Fitting a nanobody to a helical site on a DUF4298 protein

How does a binder cover a surface where charged and greasy side chains sit side by side? The helical site on this bacterial DUF4298 domain-containing protein mixes aspartate and glutamate with methionine, leucine and phenylalanine. Shielding nonpolar groups from water is generally favorable, but burying a charge without a partner is costly.

Target sequence: MQTNTSTAERLHALAELYEQGQASDLMNRTLDKLLHHEAEQSQAQLNQLEADLAEFEHQYNLSSTEFYRQYQAGQMGDDMDYVEWASLVRMADNLKKRLRLLSGEASE

Starting nanobody: QLQLVESGGGLVQAGGSMRLSCAASGTIYTYLVGWHRQAPGKQRELVAKIMDEMIYYDDSVKGRFTISRDNTKNTVYLQMNSLKVEDTAVYYCAAYRGFRKEWDYWGQGTQVTVSS

Co-folded model of the target and the binder:
């Protein structure tokens, strides 16, 4: 039986402690290490995806940005290469968004 | 070095269901992961593959098999429904990334036997 507060709710409670000046040094150091680790992992994954994207770009002599624009406009065929290329573009974009969140830039 | 371990195989009656798991030793998010099978006397064939939201199924299993991924567990699943005797095979999990499209990593395989 699932009881209790969700992880998101627990993070909200933690944020309230910070707003009230009740966060400990241990909390600060632990959160910093967690966020740094998550960012390092996401950056490593993004580097891998960018290398994979470069392989497609060289094969087709087309930038991923231009490819994806044409792909979304229905101007590319149904070749499995294009489906894979498009997936890599989306995955890379998602990791970039994740990295911005982990760095604290999400509050625009 | 990514290591892949399949589990969940066994004996099942025709029309039945079975779920295979492929557990990876590390992150699989950037990999294309596929299930292959090899029936006695036949060549290994791709059954299904997944990368992010891209999913492919061989025509012989469409509508009956479902591939899915849990990135937090670094595990890929193959849900097999409406099993047929011709689905009898050793099922292998494999993975690659990049343009080369060569399956770089393979599991040991898990036997699925469908009896009539």
């Amino acid at each position: 039986m699932q009881t209790n507060t969700s992880t998101a709710e627990r993070l909200h409670a933690l944020a309230e402690l910070y707003e009230q000046g009740q966060a400990s040094d241990l909390m600060n150091r632990t959160l910093d290490k967690l966020l740094h680790h998550e960012a390092e992992q996401s950056q490593a994954q993004l580097n891998q995806l960018e290398a994979d994207l470069a392989e497609f770009e060289h094969q087709y002599n087309l930038s991923s940005t231009e490819f994806y624009r044409q792909y979304q406009a229905g101007q590319m065929g149904d070749d499995m290469d294009y489906v894979e290329w498009a997936s890599l573009v989306r995955m890379a974009d998602n990791l970039k968004k994740r990295l911005r969140l982990l760095s604290g830039e999400a509050s625009e | 070095q990514l290591q892949l371990v399949e589990s969940g195989g066994g004996l099942v009656q025709a029309g039945g269901s079975m779920r295979l798991s492929c557990a990876a030793s590390g992150t699989i998010y950037t990999y294309l992961v596929g299930w292959h099978r090899q029936a006695p006397g036949k060549q290994r064939e791709l059954v299904a593959k997944i990368m992010d939201e891209m999913i492919y199924y061989d025509d012989s299993v469409k509508g009956r098999f479902t591939i899915s991924r849990d990135n937090t567990k670094n595990t890929v699943y193959l849900q097999m429904n409406s099993l047929k005797v011709e689905d009898t095979a050793v099922y292998y999990c494999a993975a690659y990334r990049g343009f080369r499209k060569e399956w770089d990593y393979w599991g040991q395989g898990t036997q699925v036997t469908v009896s009539s």

Every structure and outcome here reflects a computed picture of the interface, and none is a measurement. Numbering runs sequentially along each chain, with no antibody scheme. Mutations are always in the nanobody, and each variant is built from and compared with the current lead, the best design so far.

1. What do Y29F in CDR1 and M54I in CDR2 do together? The variant scores below the starting design. Originally, binder Tyr29 rests against target Met91 and Leu95, while binder Met54 covers target Met80, Val83 and Glu84. The variant cannot be placed reliably, so neither the lost hydroxyl nor the branched isoleucine can be singled out.

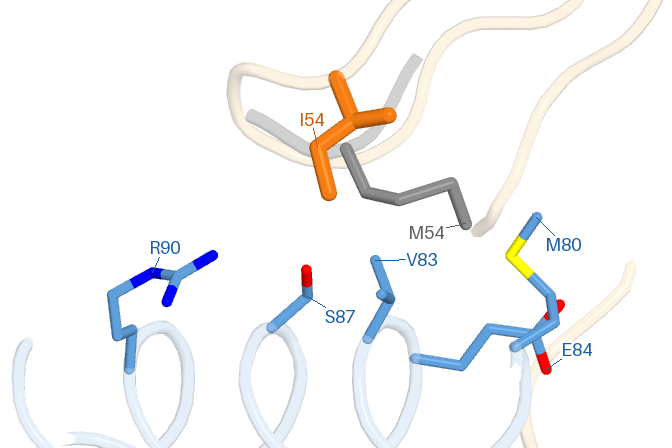
M54I is shown with the old side chain gray, the new one orange, and target Met80, Val83, Glu84, Ser87 and Arg90 blue. Throughout, dashed lines are the polar contacts of just the one model drawn; the text goes by what most predictions agree on, which may be fewer bonds.

2. How does M51N in CDR2 fare with G98N in CDR3? Predicted affinity rises, and this becomes the current lead. Binder Met51 lay against target Glu84, Leu88 and Met91; asparagine keeps the Met91 contact and hydrogen-bonds to target Ser87. That polar pairing may outweigh the hydrogen bonds lost by binder Thr27 and Phe99. Binder position 98 only grazes the target either way.

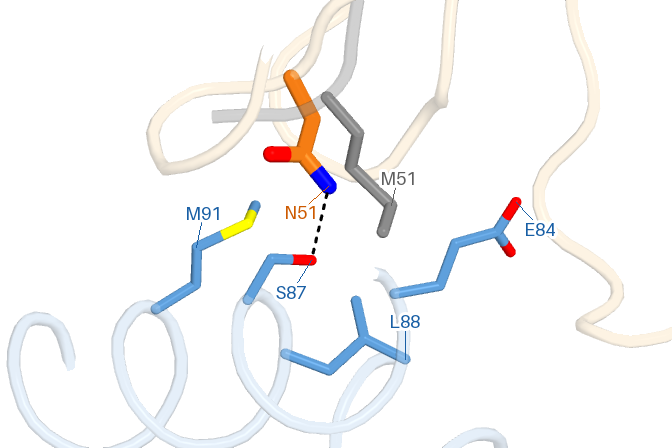
M51N appears beside target Glu84, Ser87, Leu88 and Met91.

3. What follows from E53L and Y96N? Predicted affinity falls sharply, and no dependable pose emerges. In the lead, binder Glu53 forms a salt bridge with target Arg90 and a hydrogen bond with target Asn94, neither possible for a leucine side chain. Binder Tyr96 hydrogen-bonds to target Glu84, which a shorter asparagine may not reach.

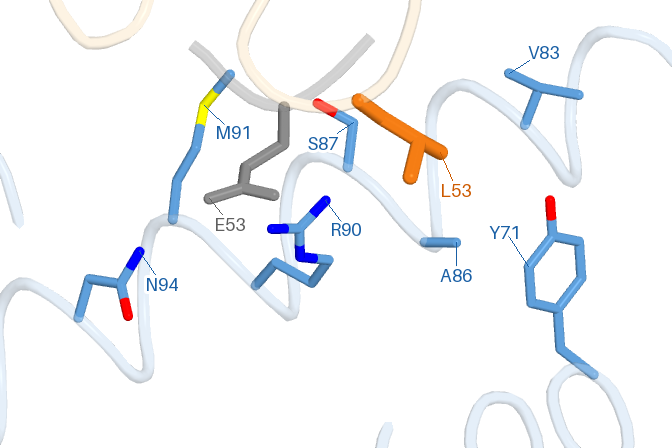
E53L is drawn with target residues including Ser87, Arg90, Met91 and Asn94.

4. What about R97Q with N98H in CDR3? The pair scores far below the lead. Binder Arg97 hydrogen-bonds to target Gln48, which glutamine only brushes. Binder His98 gains contacts with target Asp52, Phe56, Glu84 and Leu88, but binder Leu32 and Lys49 lose packing, suggesting that the larger residue is accommodated at a price.

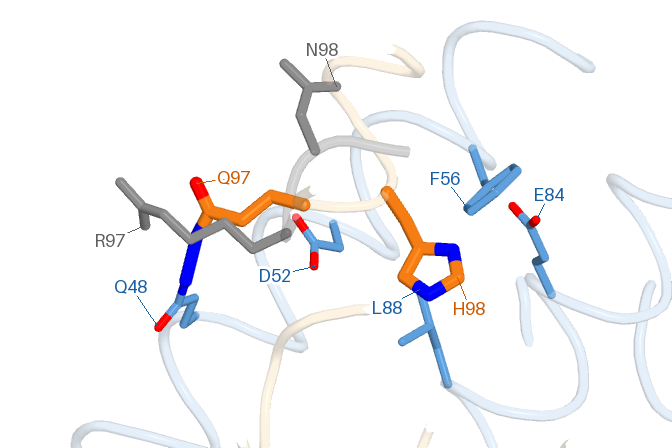
R97Q and N98H are shown among target Gln48, Asp52, Phe56, Glu84 and Leu88.

5. How does N51L do alone? It is far inferior by the score. Leucine touches target Glu84, Ser87 and Met91 but gives up the hydrogen bond to Ser87. Binder Lys49 also loses its salt bridge to target Glu84, so the nonpolar replacement appears to disturb its neighbors too.

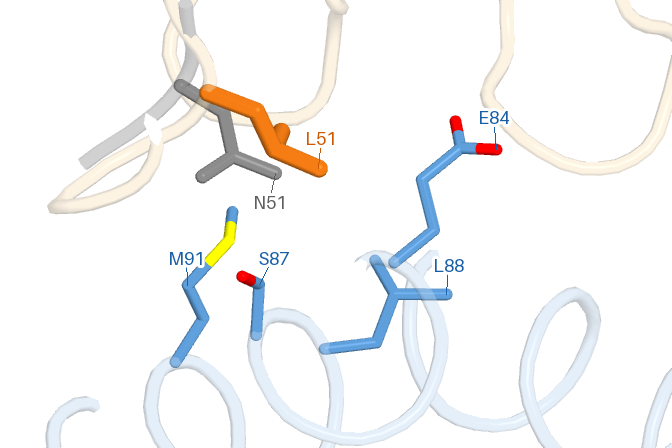
N51L sits beside target Glu84, Ser87, Leu88 and Met91.

6. What happens with M54A and F99A? Predicted affinity falls steeply, leaving the pose uncertain. In the lead, binder Met54 lies on target Val83, Glu84 and Ser87, and binder Phe99 on target Glu55, Phe56 and Gln59. Alanine's methyl group probably covers too little of one or both patches.

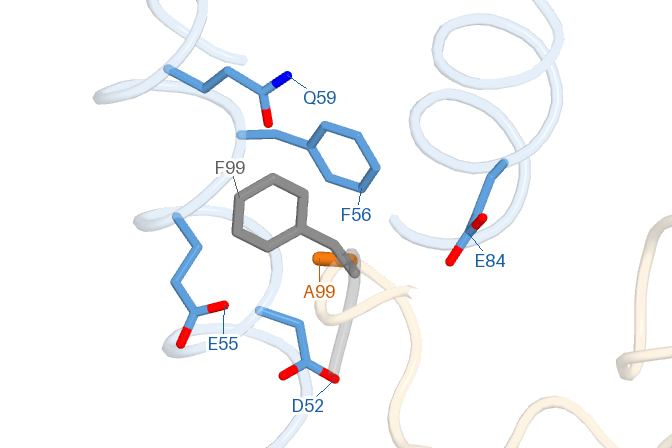
F99A is shown with target Asp52, Glu55, Phe56, Gln59 and Glu84.

7. Where do the larger side chains of L32Y and F99W land? They score below the lead. Binder position 32 still meets target Glu84, and tryptophan keeps phenylalanine's partners. Binder Tyr29 gains a hydrogen bond to the backbone of target Met91, while binder Lys49 leaves target Met80. These contacts do not clearly explain the decline.

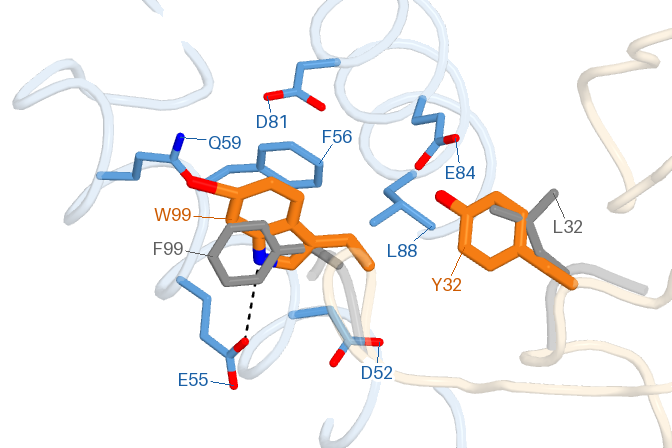
L32Y and F99W appear with target residues including Glu55, Phe56, Gln59 and Glu84.

8. What does N51S do? The variant scores far below the lead and has no trustworthy pose. Serine is polar too, but may be too short both to bond with target Ser87 and to touch target Met91 as asparagine does.

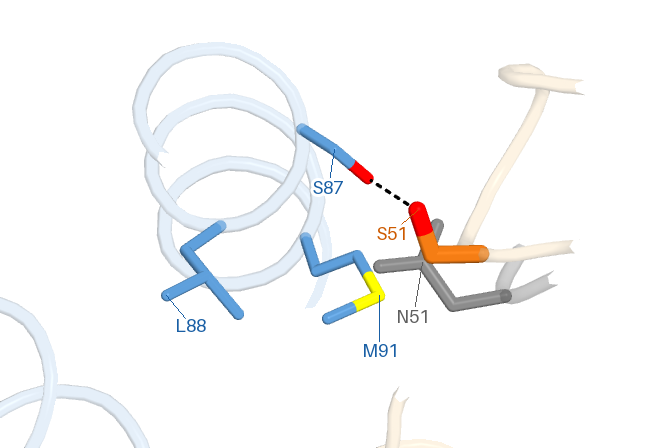
N51S is drawn near target Ser87, Leu88 and Met91.

9. How do Y29Q and E53Q compare with the lead? They are inferior by the score. Binder Gln29 retains little of tyrosine's packing against target Gln45, Met91 and Leu95. Binder Gln53 keeps its packing and backbone hydrogen bond, but loses the salt bridge to target Arg90 and the bond to target Asn94. Either mutation could be responsible.

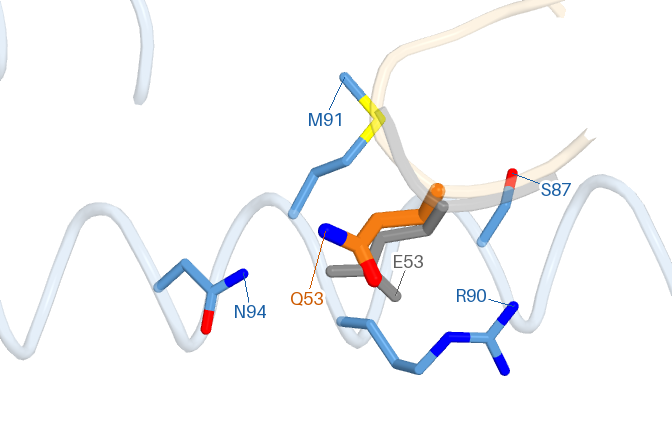
E53Q is shown beside target Ser87, Arg90, Met91 and Asn94.

10. What comes of E53R with Y96F? Predicted affinity falls a long way, with no reliable placement. Arginine would put a positive charge beside target Arg90, making repulsion plausible. Phenylalanine also removes the hydroxyl that bonds to target Glu84, and this variant cannot separate the two effects.

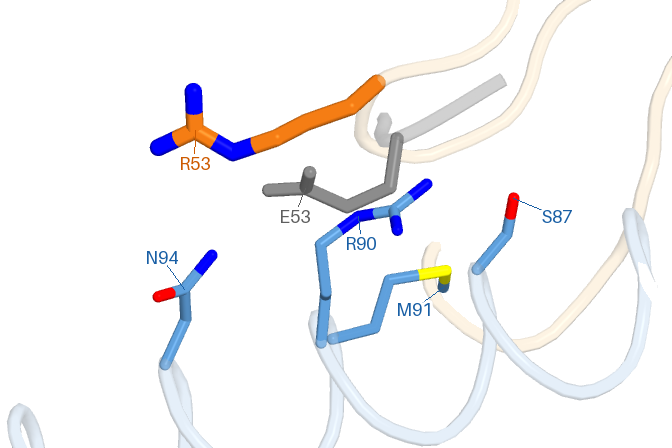
E53R appears with target Ser87, Arg90, Met91 and Asn94.

11. What if N98G restores the original glycine? This scores above the current lead and replaces it. Binder Arg97 now packs against target Asp52, and binder Phe99 regains its backbone hydrogen bond to target Glu55, perhaps because glycine lets the loop settle. Only M51N now differs from the start, which isolates it as favorable.

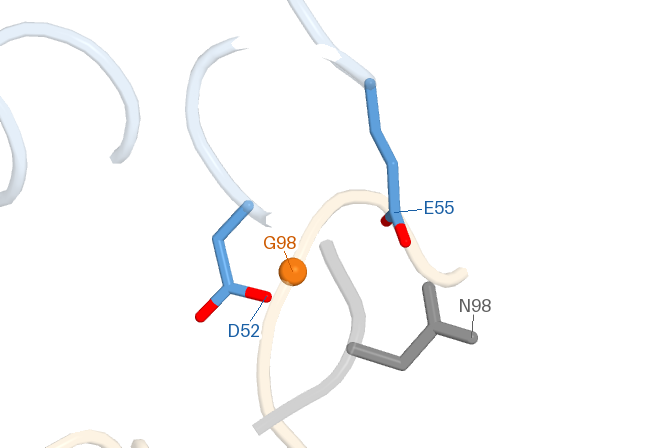
N98G is drawn next to target Asp52 and Glu55.

12. How do D52N and Y96D fare? They are far inferior by the score. Binder position 52 still touches target Met91, but binder Asp96 has no stable contact, and binder Leu32 and Arg97 lose interactions. A carboxylate replacing the tyrosine may be repelled by target Glu84.

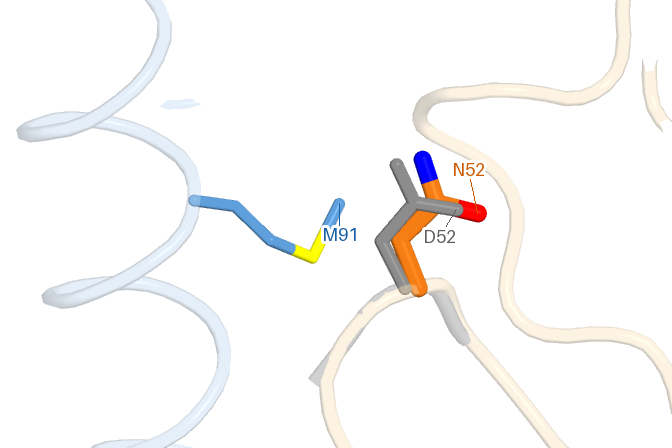
D52N is shown with target Met91.

13. And D52L with Y96F, at the same positions? This pair is superior by the score and becomes the current lead. Binder Leu52 meets target Met91, plausibly suiting that greasy side chain better than aspartate did. Binder Phe96 gives up the hydrogen bond to target Glu84, while the backbone of binder Gly98 gains one to target Asp52. Neither mutation can take sole credit.

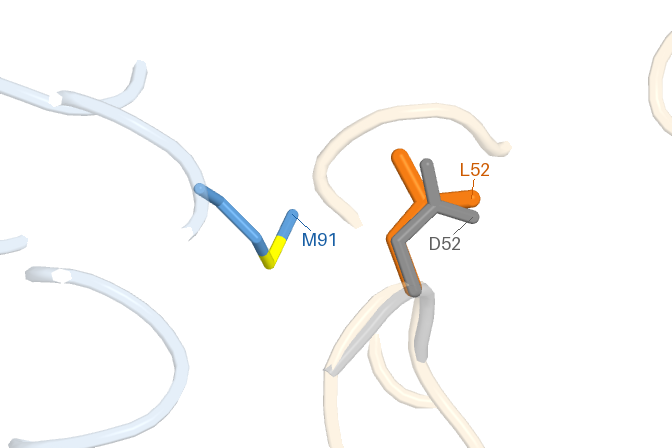
D52L is drawn beside target Met91.

14. What is the effect of E53S and F99Y? Predicted affinity falls sharply, and the pose is unresolved. Serine cannot replace glutamate's salt bridge to target Arg90, and tyrosine adds a hydroxyl to the ring that lay against target Phe56. Either change may contribute.

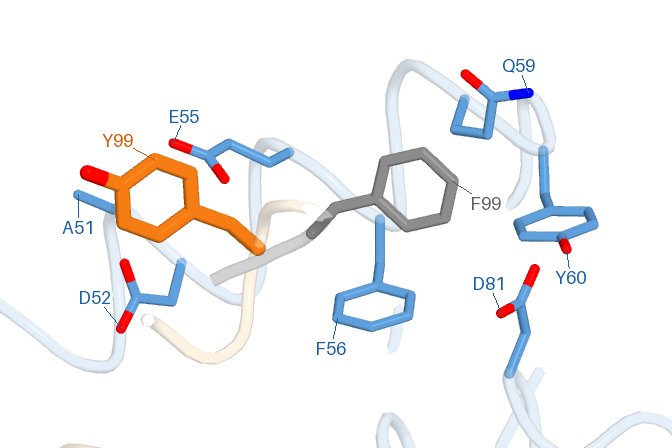
F99Y, laid onto the earlier design's pose, appears with target residues including Glu55, Phe56 and Gln59.

15. How does N51L combine with F99A? The variant scores far below the lead, without a credible pose. It removes both the amide that bonds to target Ser87 and the ring covering target Glu55, Phe56 and Gln59. N51L was already costly alone, so alanine's share is unclear.

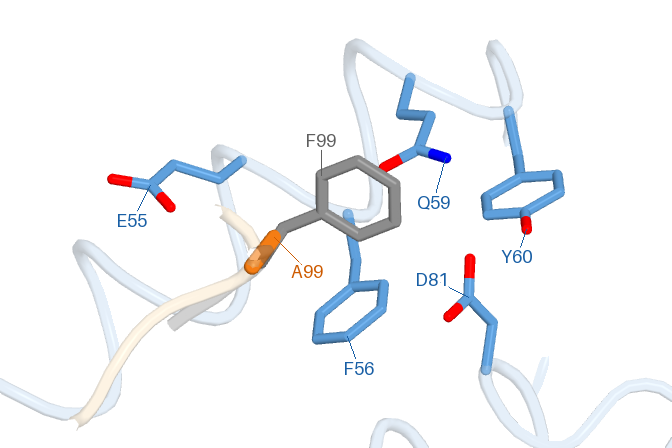
F99A is shown among target Glu55, Phe56, Gln59, Tyr60 and Asp81.

16. What do Y29F and E53D yield? The result is far inferior by the score and cannot be positioned with confidence. Aspartate keeps the charge but may not reach target Arg90 and Asn94. Binder Tyr29, which rests on target Gln45 and Leu95, also loses its hydroxyl, so length is only one possible cause.

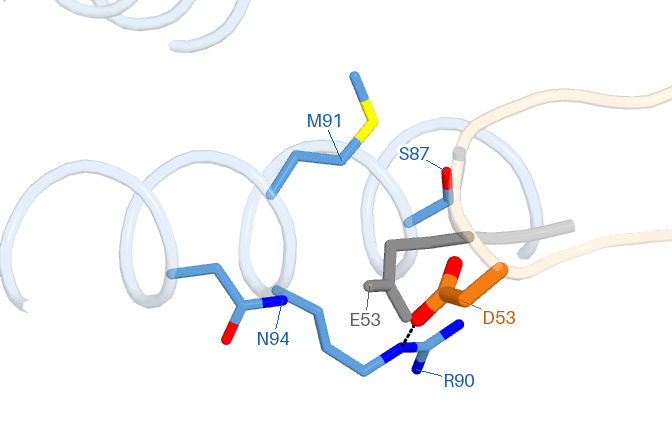
E53D is drawn with target Ser87, Arg90, Met91 and Asn94.

17. Where do N51Q and E53I rank? They score far below the lead, with no settled pose. Glutamine may push its amide past target Ser87, while isoleucine offers no polar side chain to target Arg90 or Asn94.

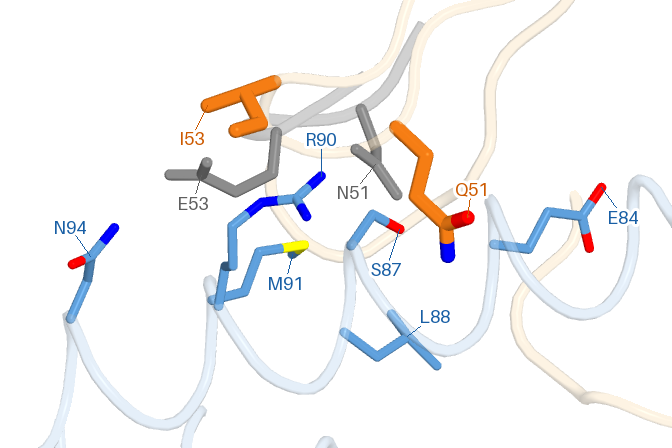
N51Q and E53I, laid onto the earlier design's pose, appear with target residues including Ser87, Arg90, Met91 and Asn94.

The best design is variant 13, carrying M51N, D52L and Y96F. It scores far above the start and has a confidently predicted interface.

Final sequence: QLQLVESGGGLVQAGGSMRLSCAASGTIYTYLVGWHRQAPGKQRELVAKINLEMIYYDDSVKGRFTISRDNTKNTVYLQMNSLKVEDTAVYYCAAFRGFRKEWDYWGQGTQVTVSS

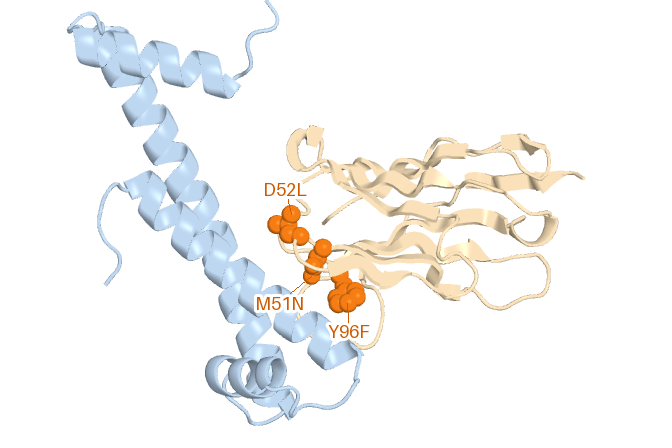
The whole final complex shows the target in pale blue, the binder in pale orange, and side chains that differ from the start as orange spheres.

So what does this target want? In the binder's CDR2, the predictions favor polar groups of suitable length next to nonpolar packing. Asparagine at 51, paired with target Ser87, has the clearest support, outscoring methionine, leucine and serine. Leucine at 52 meets target Met91, glutamate at 53 engages target Arg90 and Asn94, and methionine at 54 covers target Val83. Every replacement of binder Glu53 scores lower, though always alongside another mutation.

Elsewhere, the favored binder answers target Glu84, Asp52 and Glu55 with its own Lys49, Arg97 and Arg100, respectively. It keeps Tyr29 against target Leu95, Thr30 bonded to target Gln48, and Phe99 against target Phe56, with a flexible glycine at 98. Position 96 can do without its hydroxyl, at least alongside binder Leu52.

Judging from paired mutations, the predictions also argue against an acid at binder position 96, a positive charge at 53, extra bulk at 98, and trimming the side chains at 54 and 99.